The target is a YokE-like PH domain-containing protein from Actinocatenispora.

Target sequence: MDTFSLSLLPAAADAGLDTLTVSRHVPVFRRDVGRHDTTLAVAQCVDPNRFINAGLVLLLTRRRLVVTRQSRLFDRVRPLISADLTELAEIDWTPRDRIGLLDLRFAVDGDRHHLWVRAPHRQQLGHLVSVFGRTFAAGTDELAARRHAPGRNIPRQR

Starting minibinder: DDDLDFDFDDDDPGVDDKKRAFLKEIFKEMKELIAFHFFIRGLDDDEGFKEAMEEADRLERDIRARIPDLTAKEFKDSLRAVGKKLQAAVQ

Co-folded model of the target and the binder:
């Protein structure tokens, strides 16, 4: 079992994703994620502006951000967003403790995205905040150095 | 971008029960999204929230009662109309 799979399974369990959901999304994740990559977080999320089949799964690794959607009746998983972390701009994450979600915004190639990332428990929300903080606030200079026209990343915690 | 590009088999004797199960789950999701919109966006509007939730319940009851008379296409079209209506209610 490769490093990606070994790191994904515990992350999915901590996020409350059932085994069936994980098994449906893994083949799609593997199209874009290297076998030696490391899962930092996986979570269910929703698109705030999509009232029919709003459910999404977000995967954050050391190298990539991948967002997928599953049709409820066809068990098909479709990629919506797949980007190297150096392609992300204007990343902003805000915890909403009262309702257990992380308000996530970012841009890829000029397209803006807004997701509500779900945390089933307070500890999982803290984990998400820590992972995003370590990935984007601590590595801001490194990520900016990878981009020709780096966006301004202003870390948002709370 | 048509998340309703699935088929219910109108000749399946269990199709009405499948529609009922699907309806319950999709309205559960839509009501969660209504709640997120009112609480995360700082809309401290108890009257508007109550109205949106009551509208969702009314729409679900209406579709549920009509399931024996709806084809798969009509069921999906009803869900699309509900989605648009509830999205407008939170904006």
């Amino acid at each position: 079992m490769d490093t990606f799979s070994l790191s994904l399974l515990p992350a999915a369990a901590d996020a409350g994703l059932d085994t069936l959901t994980v098994s449906r999304h893994v083949p799609v994740f593997r199209r874009d994620v290297g076998r030696h990559d490391t899962t930092l977080a996986v979570a269910q999320c929703v698109d705030p502006n999509r009232f029919i089949n709003a459910g999404l799964v977000l995967l954050l690794t050391r190298r990539r951000l991948v967002v997928t959607r599953q049709s409820r009746l066809f068990d098909r998983v479709r990629p919506l967003i797949s980007a190297d972390l150096t392609e992300l701009a204007e990343i902003d994450w805000t915890p909403r403790d009262r309702i257990g979600l992380l308000d996530l915004r970012f841009a890829v190639d000029g397209d803006r995205h807004h997701l509500w990332v779900r945390a089933p428990h307070r500890q999982q929300l803290g984990h998400l905040v820590s992972v995003f903080g370590r990935t984007f606030a601590a590595g801001t200079d490194e990520l900016a150095a990878r981009r020709h026209a780096p966006g301004r990343n202003i870390p948002r915690q709370r | 971008d048509d998340d309703l590009d699935f088929d219910f088999d109108d000749d399946d004797p269990g199709v009405d029960d499948k529609k009922r199960a699907f309806l319950k789950e999709i309205f559960k999701e839509m009501k969660e999204l209504i709640a997120f919109h009112f609480f995360i966006r700082g809309l401290d509007d108890d009257e508007g929230f109550k109205e949106a939730m009551e509208e969702a319940d009314r729409l679900e009851r209406d579709i549920r009662a009509r399931i024996p008379d709806l084809t798969a296409k009509e069921f999906k079209d009803s869900l699309r109309a509900v989605g648009k209506k509830l999205q407008a209610a939170v904006q």

All structures and binding effects described here were inferred by computation, not observed in experiments.

The first variant, L33D, underperformed the starting design in silico by a wide margin. Leu33, on the binder's first helix, had nestled against the target's Pro48, Phe51 and Trp116, and with aspartate there the binder could not be placed reliably. Burying a carboxylate among nonpolar rings, with no partner to replace its water, was probably too costly. The starting design remained the running best.

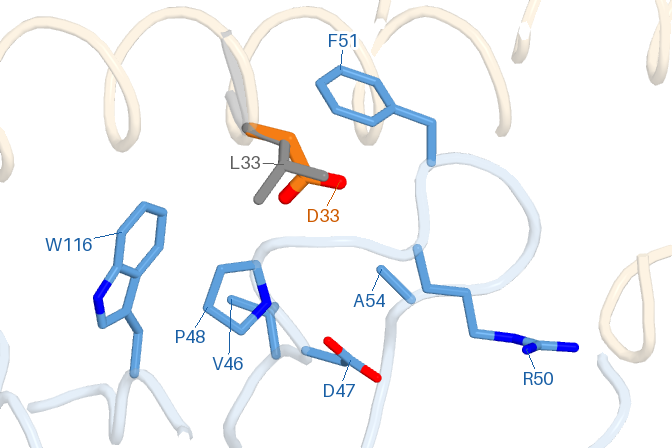
L33D laid onto the earlier design's pose, with the old side chain in gray, the new one in orange and target residues, including Pro48, Phe51 and Trp116, in blue. Each close-up shows one of several predicted models, with close polar atoms joined by dashes; a bond that most other predictions lack is treated as absent in the text.

I34L outperformed the starting design in silico and became the running best. Both isoleucine and leucine at this first-helix position touched the target's Phe51, so the contacts alone did not explain the gain. Leucine branches farther from the backbone, which may have suited the helix better or eased its fit against the ring.

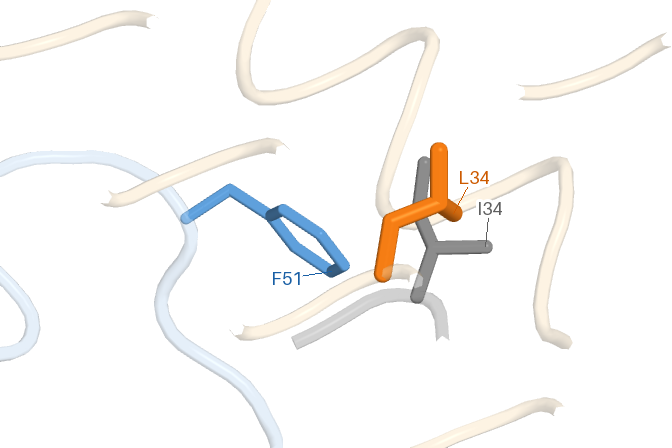
I34L beside the target's Phe51.

With Q87F, the binder heavily underperformed the running best in silico. Gln87, on its third helix, had leaned on the target's Phe51 and hydrogen-bonded to the target backbone at Asn49. The variant had no dependable pose to inspect, but phenylalanine cannot make that bond, and its rigid ring may also have been too bulky.

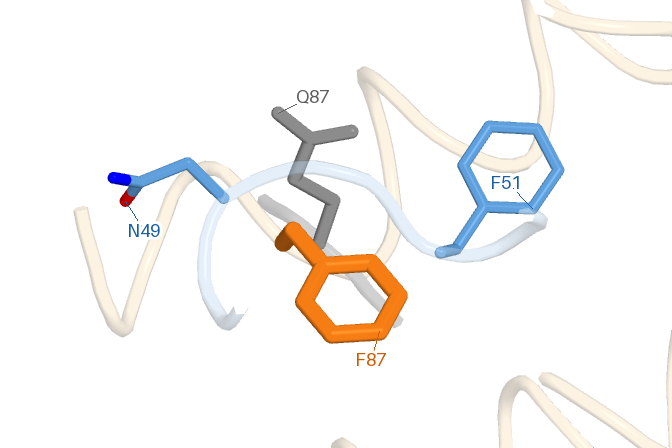
Q87F with the target's Asn49 and Phe51.

H37M+I40Y+G83Y also underperformed greatly in silico, leaving the binding mode uncertain. The binder's His37 had hydrogen-bonded to the backbone of target Pro48 while lying against that proline, Phe51 and Trp116. Binder Ile40 had met the target's Ile99 and Trp116, and Gly83, on the binder's third helix, had just grazed target Phe51 and Ile52. Losing the hydrogen bond or crowding in the tyrosines could have done the damage, but the effects were not separable.

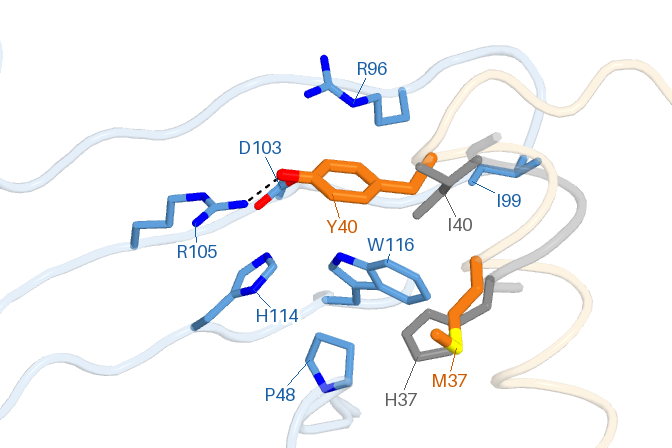
I40Y and H37M among target residues including Pro48, Arg96, Ile99 and Trp116.

Next came D3Y+I26F+L86A, which strongly underperformed in silico. Asp3, in the binder's N-terminal loop, had formed a salt bridge with target Arg50 and used its backbone to hydrogen-bond to target Asn53. The binder's Ile26 and Leu86 had rested on the target's Ile52 and Phe51, respectively. No trustworthy pose emerged, so the lost charge, the added aromatic bulk and the thinner cover over Phe51 all remained possible causes.

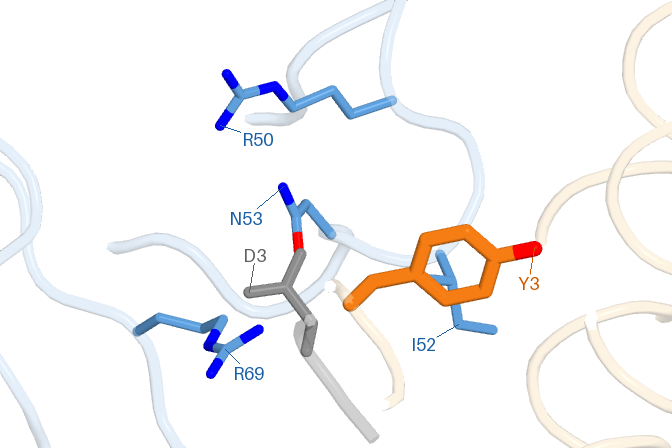
D3Y near the target's Arg50, Ile52, Asn53 and Arg69.

I40D outperformed the running best in silico and was carried forward with I34L. Isoleucine, late in the first helix, had touched the target's Ile99 and Trp116, whereas aspartate kept only Ile99. Elsewhere, the backbone of binder Asp2 gained a hydrogen bond to target Arg69, binder Phe22 and Ile26 reached target Arg72, and binder Asp3 lost its bond to target Asn53. An acid plausibly suited the neighborhood of the target's Arg96, although this model showed no salt bridge between them.

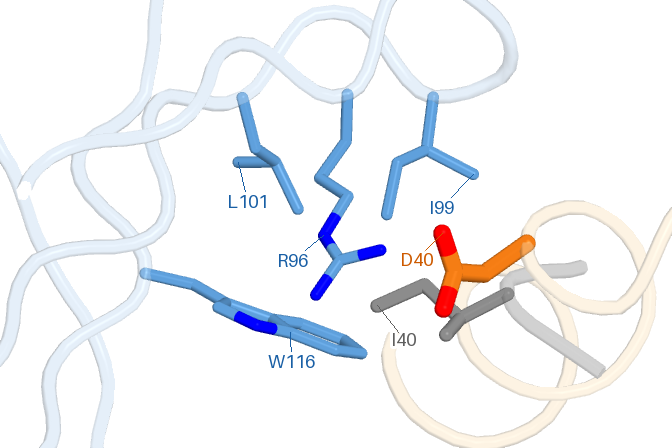
I40D with the target's Arg96, Ile99, Leu101 and Trp116.

D1E+E29Q+E32Y came out about level with the running best in silico and was not kept. The binder's Asp1, Glu29 and Glu32 had formed salt bridges with the target's Arg78, Arg72 and Arg118, respectively. Afterward, Glu1 only brushed target Arg50 and Arg69, Gln29 lay against Arg72, and Tyr32 found no lasting partner. These bridges may have been worth little, as is common for exposed ones, or new contacts from the binder's loop may have offset their loss.

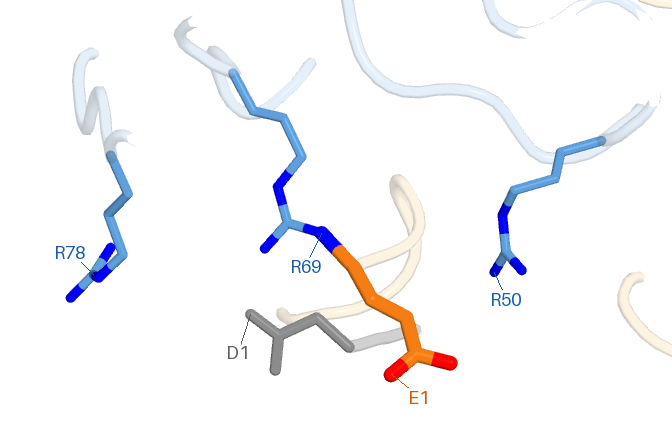
D1E near the target's Arg50, Arg69 and Arg78.

In silico, D3W+L4G+M30Y underperformed severely. Tryptophan at binder position 3 still touched the target's Ile52 but gave up Asn53 and the salt bridges to Arg50 and Arg69. Glycine removed the contact between binder Leu4 and Ile52, and tyrosine at first-helix position 30 reached only target Phe51, where methionine had spanned both Phe51 and Ile52. Uncovering Ile52 was a likely cause, though no single swap could be blamed.

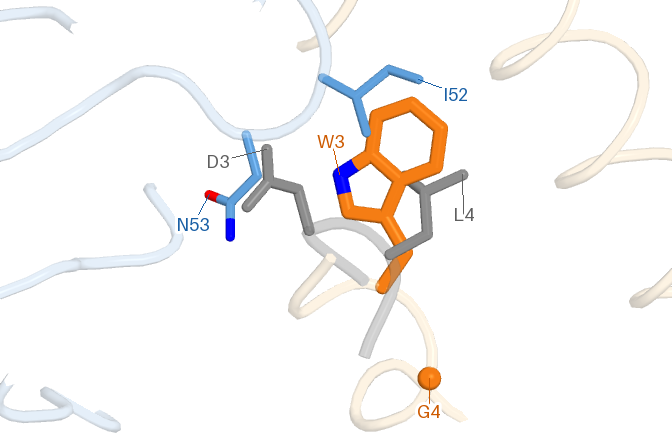
D3W and L4G by the target's Ile52 and Asn53, with the old binder laid onto the new pose.

The variant D3A+F6E+F22L outperformed the running best in silico, and all three swaps were kept. The binder's Ala3 surrendered the aspartate's salt bridges but fitted against the target's Ile52, Asn53 and Ala54. Where binder Phe6 had touched only target Leu73, glutamate ran along the target loop from Ser71 to Phe74, hydrogen-bonding to Ser71 and to the backbone of Arg72 and Leu73. Binder Leu22 stayed on Arg72 as phenylalanine had, while binder Ile26 lost target Ile52. A carboxylate is a good acceptor for exposed backbone amides, which made Glu6 an attractive explanation, but it was never tested alone.

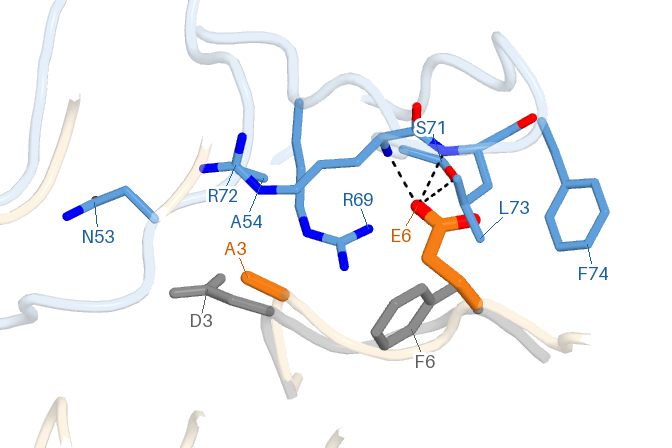
D3A and F6E with target residues including Asn53, Ala54 and Ser71 through Phe74.

M30V+L34F+H37M underperformed the new running best in silico, and by a long way. All three first-helix positions still touched the target's Phe51, but the shorter Val30 no longer reached target Ile52, and Met37 lost target Pro48 along with the backbone hydrogen bond. Farther off, binder Glu6 lost its bond to target Leu73, and binder Glu32 its bridge to target Arg118. Both variants containing H37M had now fared poorly, suggesting that the histidine mattered without isolating its role.

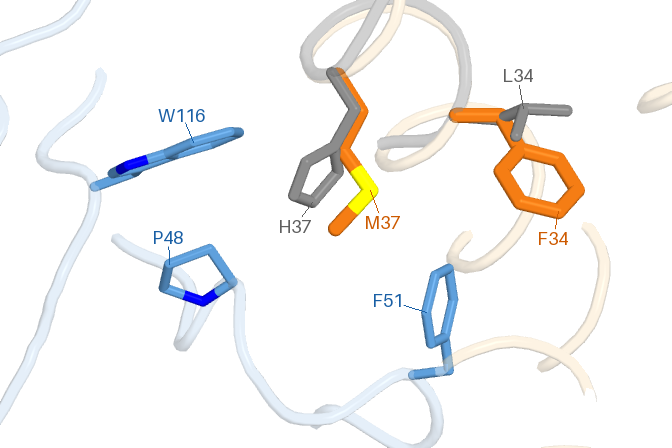
H37M and L34F against the target's Pro48, Phe51 and Trp116.

The single swap L86Y sharply underperformed in silico. Leucine on the third helix had simply touched the target's Phe51, while tyrosine spread from Pro48 to Phe51 and hydrogen-bonded to the Pro48 backbone. Meanwhile, the binder's Leu33 lost both Pro48 and Phe51 and picked up target Val46. The larger ring seemed to have won its contacts by displacing a more valuable neighbor.

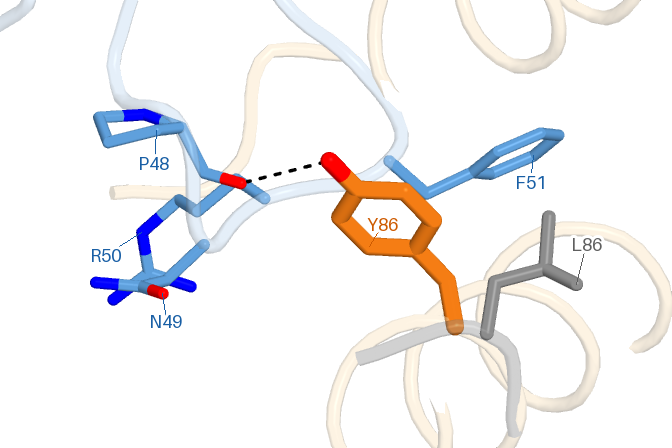
L86Y with the target's Pro48, Asn49, Arg50 and Phe51, the old binder laid onto the new pose.

F36L made little difference in silico, so the binder kept Phe36. From the first helix, the ring had covered the target's Ile99, Leu101 and Trp116, and leucine retained all but Leu101. A smaller hydrophobic side chain was apparently enough for this patch.

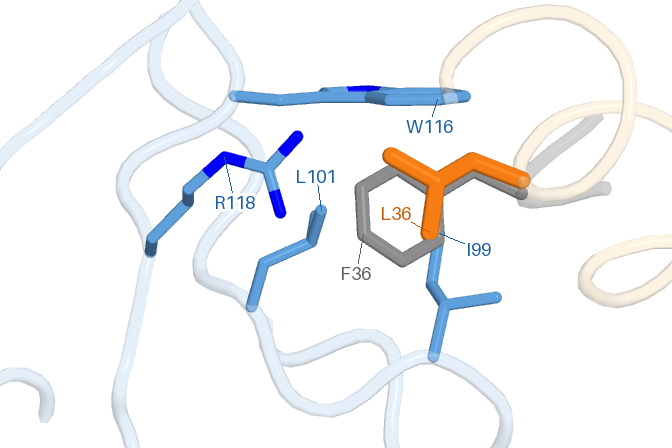
F36L beside the target's Ile99, Leu101, Trp116 and Arg118.

L33M roughly matched the running best in silico and was set aside. Methionine preserved leucine's contacts with the target's Pro48, Phe51 and Trp116 and added Val46. Taken with the aspartate result, this suggested that the site needed nonpolar character but allowed some freedom of shape.

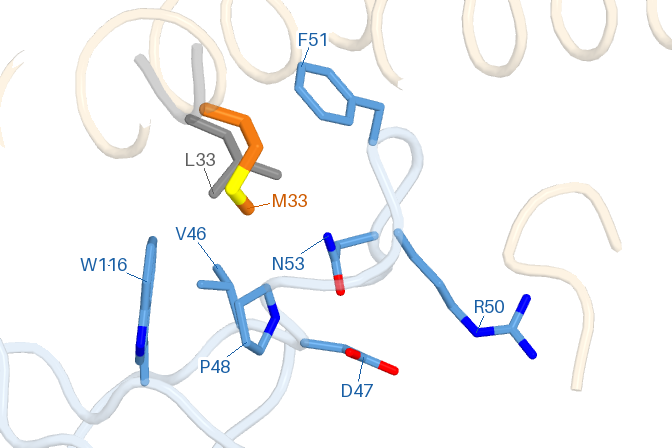
L33M among target residues including Val46, Pro48, Phe51 and Trp116.

F39K neither outperformed nor underperformed appreciably in silico, and the running best stood. Phenylalanine, late in the first helix, had only skimmed the target's Arg98 and Ile99, and lysine settled against both. Binder Asp2 and Glu6, however, lost hydrogen bonds to target Arg69 and Ser71, respectively. That a positive charge was tolerated beside an arginine pointed to a peripheral, solvated position.

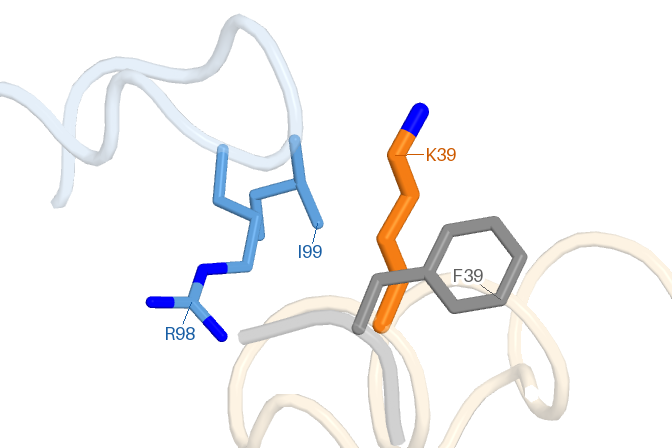
F39K next to the target's Arg98 and Ile99.

For I26V+A35V+F39K, the result in silico was essentially a tie, and none of these first-helix swaps was adopted. Valine at position 26 kept isoleucine's contact with target Arg72, position 35 had no persistent target partner before or after, and Lys39, like phenylalanine, made only glancing contact with target Arg98 and Ile99. The swaps probably lay too far toward the margins to matter much.

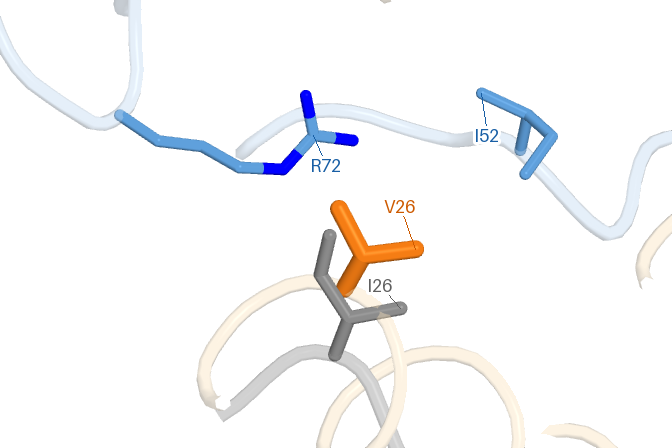
I26V with the target's Ile52 and Arg72.

V90S performed on a par with the running best in silico and was not retained. Serine, near the end of the third helix, touched the target's Phe51 as valine had. This side of the ring was presumably open enough to accept a small polar group.

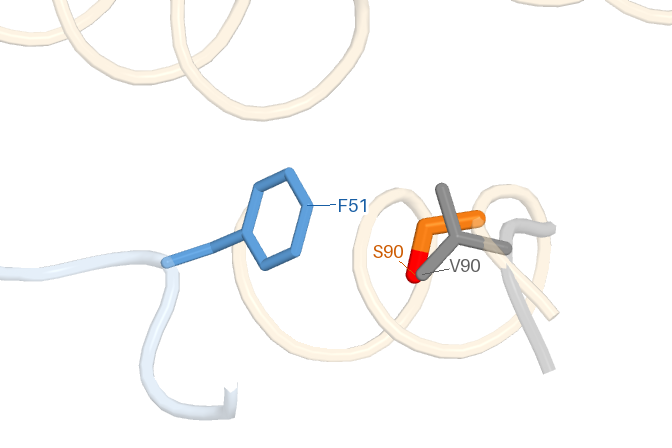
V90S beside the target's Phe51.

The best design overall carried D3A+F6E+F22L+I34L+I40D. It far outperformed the starting design in silico, and its interface was predicted with confidence.

Final sequence: DDALDEDFDDDDPGVDDKKRALLKEIFKEMKELLAFHFFDRGLDDDEGFKEAMEEADRLERDIRARIPDLTAKEFKDSLRAVGKKLQAAVQ

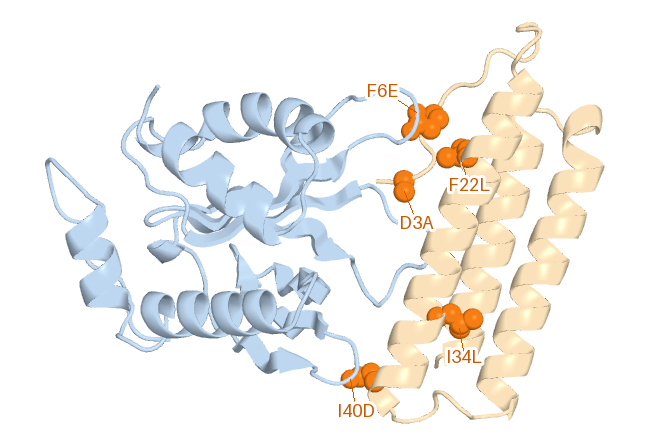
The whole final complex, with the target in pale blue, the binder in pale orange and the side chains that differ from the start as orange spheres.

The predictions favor a binder that wraps the target's Phe51, and the neighboring Pro48, Ile52 and Trp116, in medium-sized nonpolar side chains. Here those were the binder's Leu4, Met30, Leu33, Leu34 and Leu86, with methionine acceptable at 33 and leucine preferred to isoleucine at 34. Phenylalanine or leucine at binder position 36 extended the surface to target Ile99. The binder's His37, bonded to the Pro48 backbone, appears worth keeping. So does its Gln87, although that residue's bond to target Asn49 was absent from the final model.

Around this core, the predictions favor aspartate at binder position 40, which paired with target Arg96 in the final model. They also favor the combination of a small Ala3, Leu22 and a Glu6 that accepts hydrogen bonds from the target's Ser71 to Leu73. Binder positions 1, 29, 32, 35, 39 and 90 tolerated the swaps tried. The clearest things to avoid are an acid at binder position 33 and aromatic bulk at 86 or 87. On the weaker evidence of combined swaps, the predictions also disfavor replacing the binder's His37 or pulling its Leu4 and Met30 away from the target's Ile52.